# Designing a minibinder for ribosomal protein eS17

The target is small ribosomal subunit protein eS17 from the Asgard group.

Target sequence: MGSIRPTYIKAAARRLMQYYPDEFTDDFETNKRLVEQYTDVQTKTVRNRIAGYLVRLVKQEVAEKEAEIDQTGEEVLDDMDF

Starting binder: PPLIKIILIYRIKIIEKIEEAIEERKQKKNKKHGQQQQEQEQEIIRIERMAERIYRRMEEALEAVDRGDDDEALRIMRIVEEDFEIFLRFINQ

A model of the two together, with the target as the first chain:
């Protein structure tokens, strides 16, 4: 039963990803430790919610990078200008 | 940079304090009936509105940092500090 709206948790997680790029992982326990380290958070509920959303953001970032690579390769093969 | 870290740490402290205040009042609401329960619910709504204003302003401060305008970010953060002080006085009544 959280008292804080999910939007504030998501915004905090997005800023952590922005300012500490390539630091967070898809492992929840690792992200919990990193959130404690970078924010000095004292509340387990707040820590866990931020760390959980960070997992989702990392997975989304990986998926976006993989789609970008596939798209670039497909464009080269599909168009023969000469 | 030290400014970004200070803002991130302060944001988390604000979130923790607001969540504590809301949770405490939800527990009090659950022990009340009728008009007293409605009054407690109105207090919770007011706390959430104060929190939303503070969070929005903190995003504006970070947006200013992102575009390199540290002076504007500091100006906004002074307003955030004032708004948070008002919030703390409200919940400690």
């Amino acid at each position: 039963m959280g008292s804080i709206r999910p939007t504030y948790i998501k915004a905090a997680a997005r800023r952590l990803m922005q300012y500490y790029p390539d630091e967070f992982t898809d492992d929840f326990e690792t992200n919990k430790r990193l959130v404690e380290q970078y924010t000095d958070v004292q509340t387990k509920t707040v820590r866990n919610r931020i760390a959980g959303y960070l997992v989702r953001l990392v997975k989304q970032e990986v998926a976006e990078k993989e789609a970008e690579i596939d798209q670039t390769g497909e464009e080269v093969l599909d168009d023969m200008d000469f | 940079p030290p400014l970004i870290k200070i803002i991130l740490i302060y944001r988390i402290k604000i979130i923790e304090k607001i969540e504590e205040a809301i949770e405490e009042r939800k527990q009090k609401k659950n022990k009340k009936h009728g008009q007293q329960q409605q009054e407690q619910e109105q207090e919770i709504i007011r706390i959430e509105r104060m929190a939303e204003r503070i969070y929005r302003r903190m995003e504006e401060a970070l947006e200013a940092v992102d575009r390199g305008d540290d002076d504007e970010a500091l100006r906004i953060m002074r307003i955030v500090e004032e708004d948070f002080e008002i919030f703390l006085r409200f919940i400690n009544q």

All structures and binding changes here are computational predictions, unconfirmed by measurement.

## Step 1

Problem: What does Glu19→Asp/Glu59→Met do to the starting binder?

Solution: The pair is expected to reduce affinity sharply and is dropped. Binder Glu19 and Glu59 originally form salt bridges with target Arg49 and Arg15, respectively, and the variant cannot be placed reliably. Shortening one acid or removing the other could be responsible.

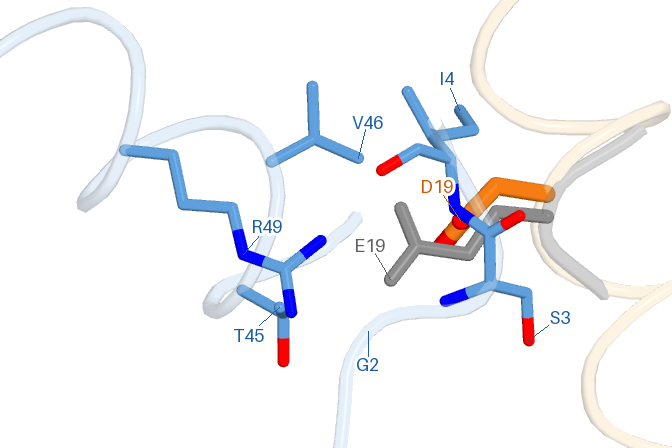
Glu19→Asp, overlaid on the earlier pose near target Ile4 and Arg49, with the old side chain gray, the new orange and target residues blue. Here and below, any dashes link polar atoms that lie close in one sampled model; some don't hold up in repeat predictions, and the text doesn't count them.

## Step 2

Problem: How does the binder respond to Lys5→Ile?

Solution: The replacement is predicted to be tolerated, but is not kept. Lysine only grazes target Tyr20, whereas isoleucine meets target Arg15, Leu16 and Thr39 in a different binding pose, with no net gain.

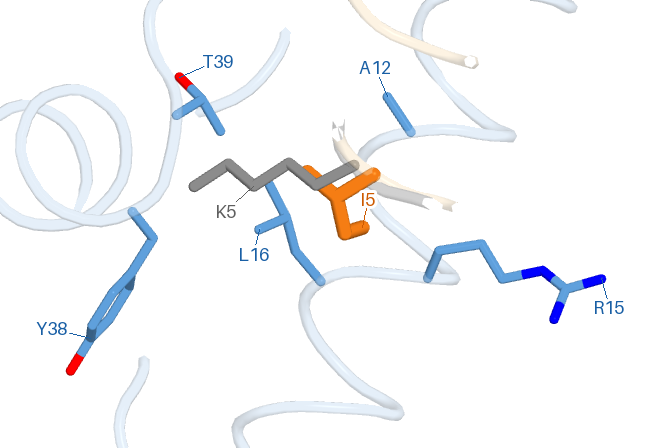
Lys5→Ile near target Arg15, Leu16 and Thr39, with the old binder overlaid on the new pose.

## Step 3

Problem: What follows from Glu52→Phe in the binder's second helix?

Solution: Affinity is expected to stay about the same, so glutamate remains. Both side chains merely brush target Tyr8, suggesting that the ring finds little surface to cover.

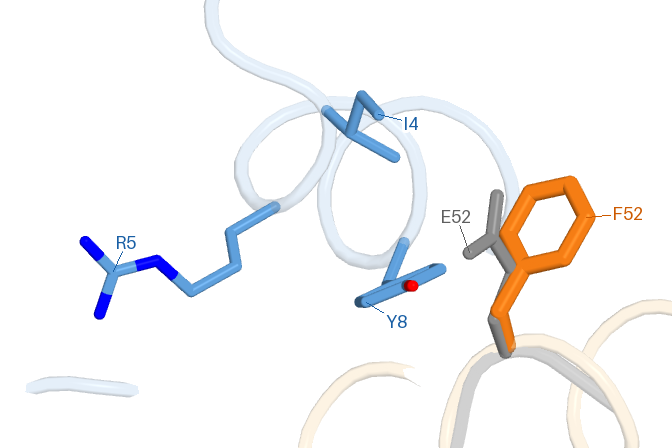
Glu52→Phe near target Ile4, Arg5 and Tyr8.

## Step 4

Problem: How does Ile12→Thr in the binder's first helix fare?

Solution: It is predicted to be severely damaging and is discarded. Isoleucine rests against target Thr39 and Val41, while threonine yields no dependable complex. A smaller, polar side chain probably serves this hydrophobic contact poorly.

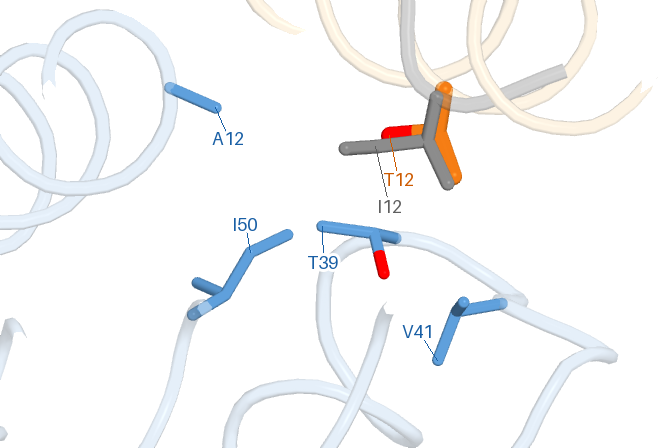
Ile12→Thr, overlaid on the earlier pose near target Thr39 and Val41.

## Step 5

Problem: What is the effect of Leu8→Gly?

Solution: A large loss of affinity is expected, so leucine stays. It lies against target Tyr19 and Tyr20, and without it the binder's position is uncertain. Glycine removes that nonpolar surface and may also loosen the helix.

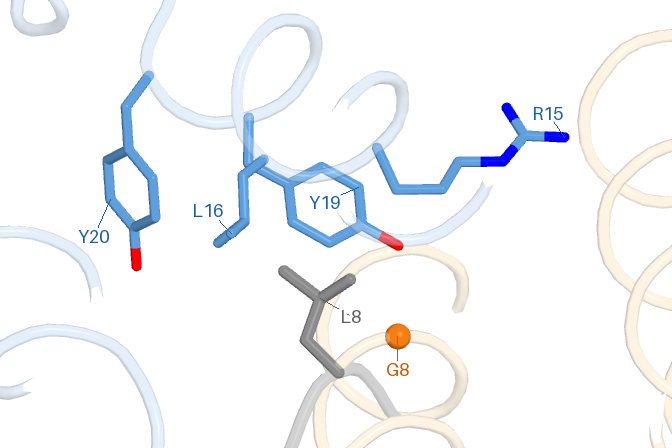
Leu8→Gly near target Tyr19 and Tyr20.

## Step 6

Problem: What happens with Tyr55→Lys?

Solution: This is predicted to be highly damaging and is rejected. Binder Tyr55 sits against target Tyr8, whereas the lysine variant has no reliable placement. A flexible, charged chain seems a poor substitute for the ring.

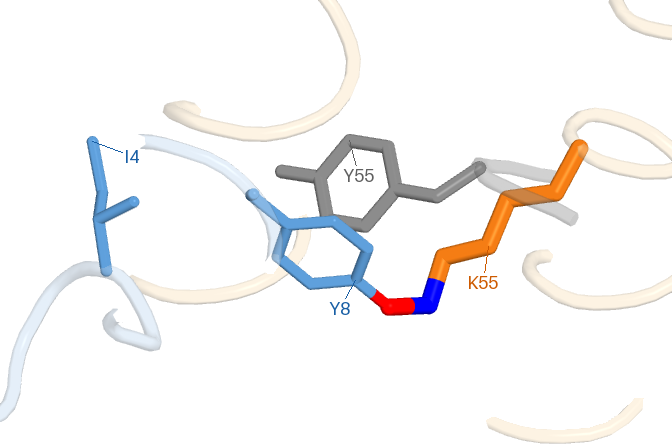
Tyr55→Lys near target Ile4 and Tyr8.

## Step 7

Problem: How does Ile9→Lys affect the binder?

Solution: It is expected to enhance affinity and enters the working design. Like isoleucine, lysine touches target Thr39, but it adds a salt bridge to target Asp40. Its hydrocarbon stem apparently preserves the packing while its charged tip reaches the acid.

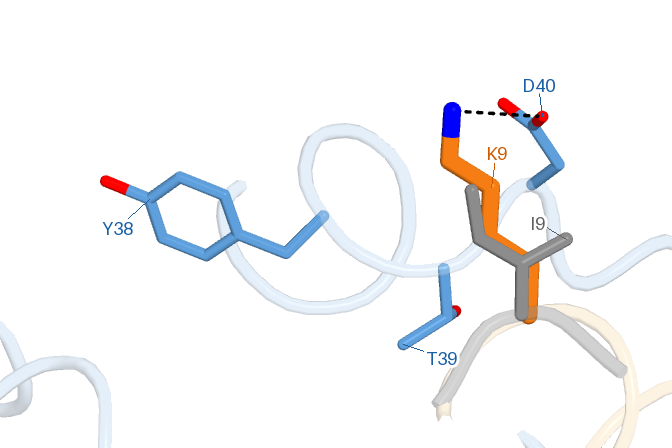
Ile9→Lys near target Thr39 and Asp40.

## Step 8

Problem: What does Ile15→Met do to the working design?

Solution: It is expected to reduce affinity and is left out. Methionine retains target Ile4 but exchanges target Val46 for Tyr8 and Ile9. Among other shifts, binder Arg11 leaves target Ala12. The branched isoleucine may fit better beside Val46.

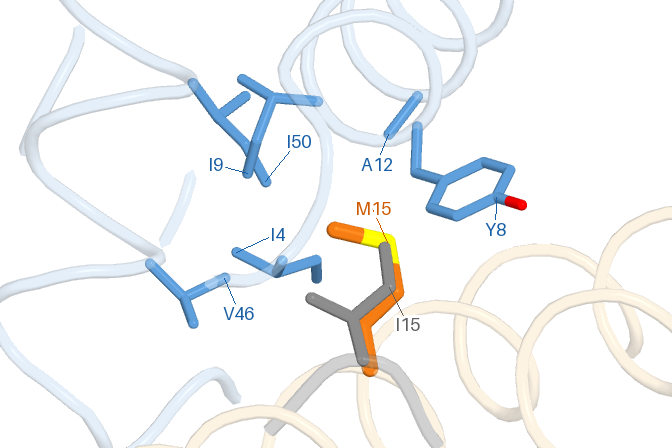
Ile15→Met among target Ile4, Tyr8, Ile9 and Val46.

## Step 9

Problem: What comes of Lys9→Arg?

Solution: Arginine is predicted to be tolerated without benefit, so lysine stays. Both touch target Thr39 and pair with target Asp40, suggesting that the positive charge matters more than its exact shape.

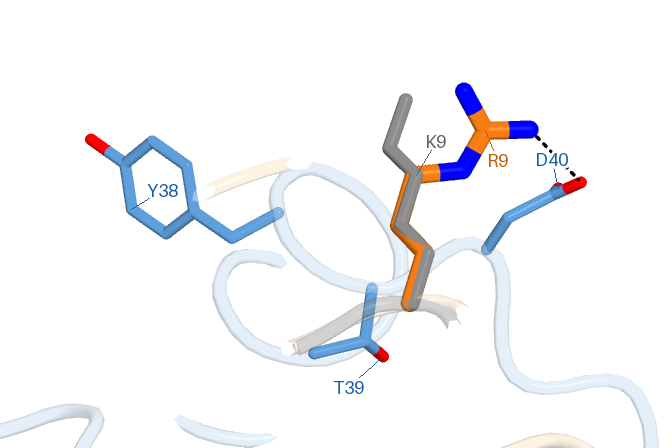
Lys9→Arg near target Thr39 and Asp40.

## Step 10

Problem: How does Lys5→Tyr/Ile12→Leu fare?

Solution: The combination is predicted to be very damaging and is dropped. Beforehand, binder Lys5 skims target Tyr20 and binder Ile12 meets target Thr39 and Val41; afterward, no trustworthy pose emerges. Leucine's different branching may fit poorly, though the tyrosine could also be responsible.

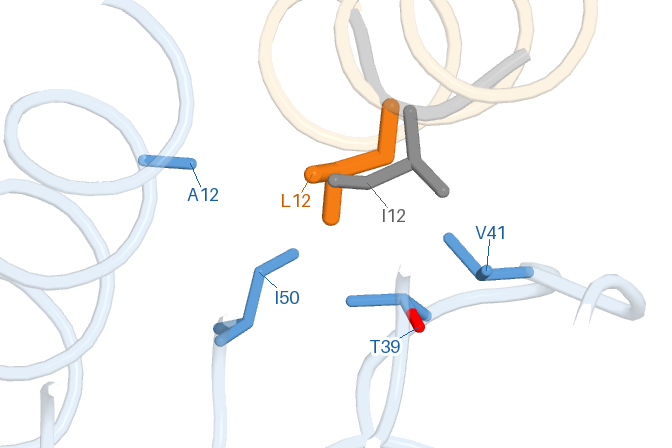
Ile12→Leu near target Thr39, Val41 and Ile50.

## Step 11

Problem: What changes with Ile4→Met in the binder?

Solution: The replacement is predicted to be advantageous and joins Lys9 in the working design. Either side chain contacts target Tyr19, but binder Pro1 and Lys5 now meet that ring too, Pro1 adding a backbone hydrogen bond. Binder Leu62 and Asp66 lose their contacts with it. Methionine's flexibility may allow a better arrangement around the tyrosine.

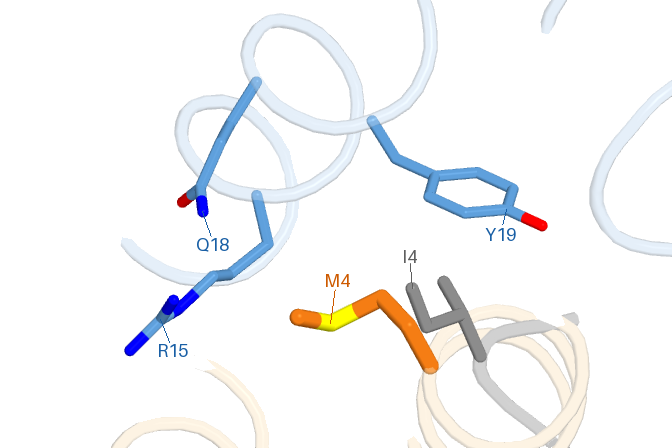
Ile4→Met near target Gln18 and Tyr19.

## Step 12

Problem: What is the result of Tyr10→Arg/Ile15→Met?

Solution: Lower affinity is expected, and neither is kept. Binder position 10 has no lasting target contact in either form. Position 15 trades target Val46 for Ile9, and binder Pro1 leaves target Tyr19. Given step 8, methionine is the likelier cause.

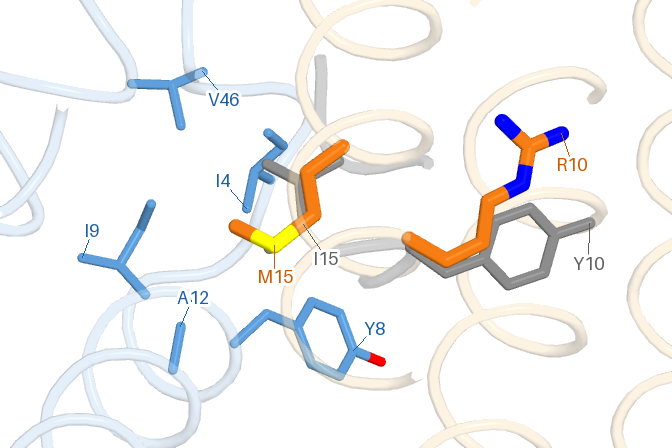
Tyr10→Arg/Ile15→Met, with target Tyr8, Ile9 and Val46.

## Step 13

Problem: How does the working design respond to Ile14→Val/Ile15→Met?

Solution: This pair is expected to reduce affinity greatly and is discarded. Neither residue at binder position 14 steadily touches the target, while position 15 moves from target Tyr8 and Val46 to Ile4 and Ile9. That shift may matter, although an indirect effect of valine remains possible.

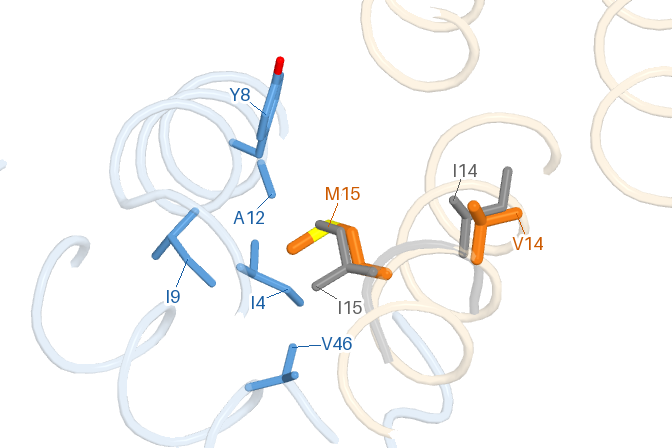
Ile14→Val/Ile15→Met, with target Ile4, Tyr8, Ile9 and Val46.

## Step 14

Problem: What does Ile15→Met do alone, now that the binder carries Met4?

Solution: It is predicted to be strongly damaging, so isoleucine remains. Contacts again move from target Tyr8 and Val46 to Ile4 and Ile9. Every Met15 variant loses this Val46 contact, suggesting that it matters, though the contacts do not clearly explain why the penalty varies.

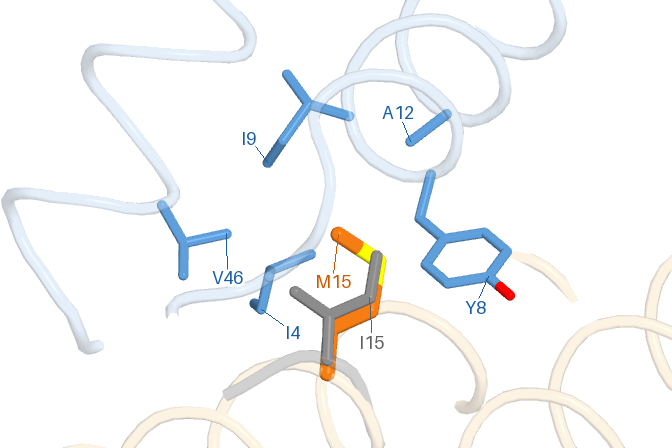
Ile15→Met near target Ile4, Tyr8, Ile9 and Val46.

## Step 15

Problem: What follows from Lys5→Leu/Glu59→Gln?

Solution: Affinity is expected to fall steeply, and the pair is rejected. Leucine keeps target Tyr19 and adds Tyr20, but neutral glutamine gives up the salt bridge to target Arg15. Binder Lys9 also loses its bridge to target Asp40. The lost charge pairs probably outweigh the added packing, though neither replacement is isolated.

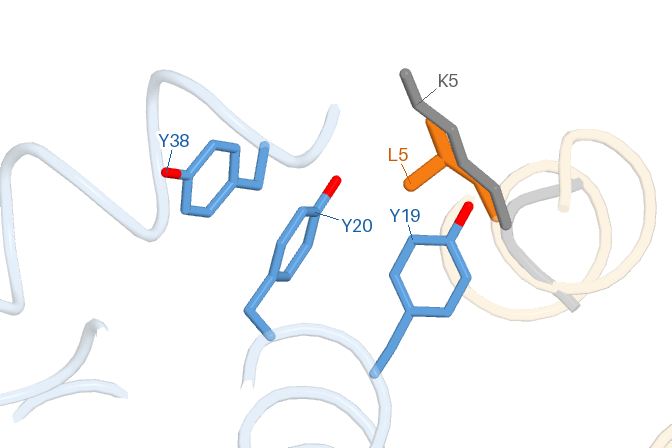
Lys5→Leu near target Tyr19 and Tyr20.

## Step 16

Problem: What happens with Glu16→Leu/Glu48→Leu?

Solution: Together they are predicted to be severely damaging and are dropped. Binder Glu16 hydrogen-bonds to the backbone of target Gln42 and Thr43 and to the Thr43 side chain, while binder Glu48 hardly reaches target Met1. The variant has no dependable pose. Leucine cannot make those bonds, so position 16 is the likelier, though unproven, cause.

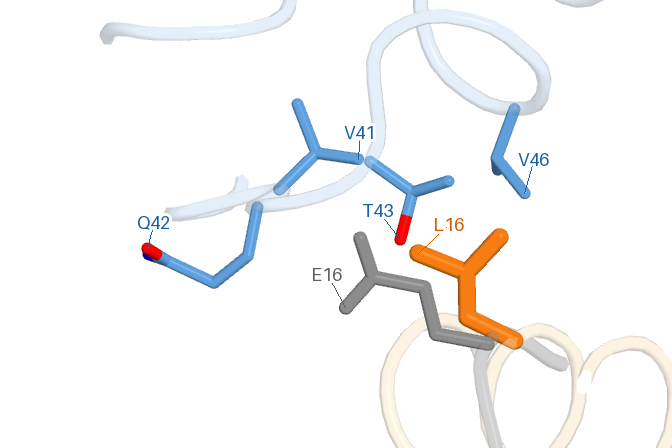
Glu16→Leu, overlaid on the earlier pose near target Gln42 and Thr43.

## Step 17

Problem: How does Glu59→Met fare by itself?

Solution: It is expected to reduce affinity drastically, so glutamate stays. Methionine cannot form the salt bridge with target Arg15, and the binder is no longer reliably placed. A need for this charge would also fit steps 1 and 15.

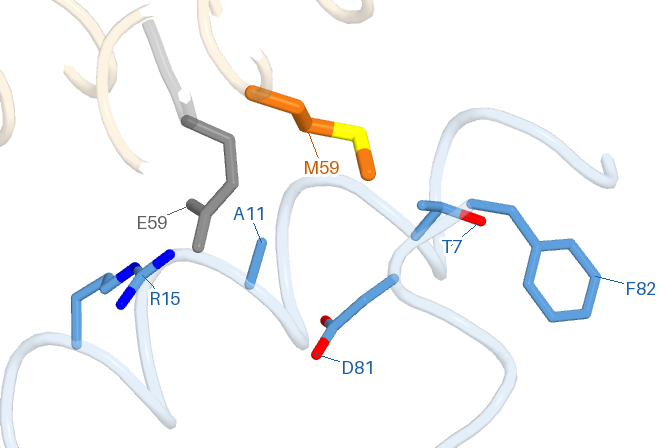
Glu59→Met near target Ala11 and Arg15.

## Step 18

Problem: What is the effect of Arg11→Phe/Glu52→Trp?

Solution: The pair is expected to enhance affinity greatly, and both are kept. Phenylalanine gives up arginine's hydrogen bond to the target Ala11 backbone, but still covers target Ala11 and Ala12 and adds Tyr8. Tryptophan lies against target Ser3, Ile4 and Thr7, where glutamate had no stable contact. Binder Ile18 also gains target Tyr8, while binder Pro1 leaves target Tyr19. The rings plausibly bury more surface, but their contributions cannot be separated.

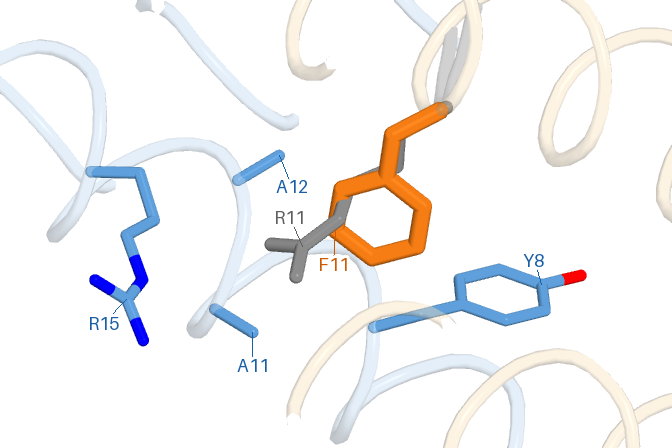
Arg11→Phe near target Tyr8, Ala11 and Ala12.

## What the predictions favor

The best design carries Ile4→Met/Ile9→Lys/Arg11→Phe/Glu52→Trp and is predicted to bind far better than the start.

Final binder: PPLMKIILKYFIKIIEKIEEAIEERKQKKNKKHGQQQQEQEQEIIRIERMAWRIYRRMEEALEAVDRGDDDEALRIMRIVEEDFEIFLRFINQ

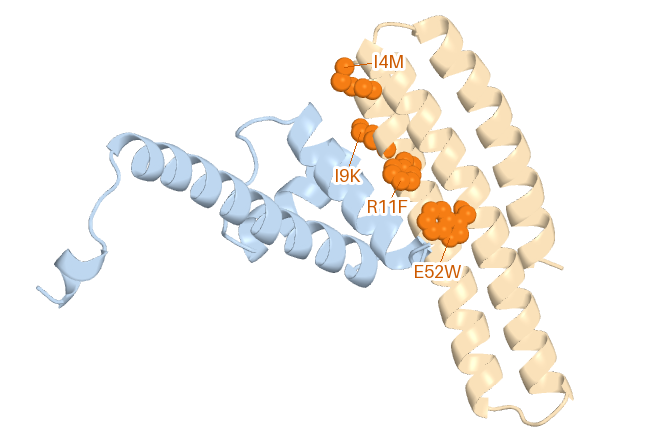
The final complex, with the target pale blue, the binder pale orange and side chains that differ from the start as orange spheres.

The predictions favor a hydrophobic face on the binder's first helix: Met4 and Leu8 against target Tyr19, Ile12 against target Thr39 and Val41, and Ile15 against target Tyr8 and Val46. Aromatic side chains suit the target stretch from Ser3 to Ala12, with binder Tyr55 retained and Phe11 and Trp52 introduced together.

Around this core, they favor matched polar partners: binder Glu16 for target Gln42 and Thr43, binder Glu59 for target Arg15, and lysine or arginine at binder position 9 for target Asp40. Binder Glu19 pairs with target Arg5 and Arg49, although it and Glu16 are only tested in double replacements.

The changes to avoid in the binder are glycine at 8, threonine at 12, methionine at 15, lysine at 55 and loss of the charge at 59. Extra hydrophobicity alone, as with isoleucine at 5 or phenylalanine at 52, brings no predicted gain.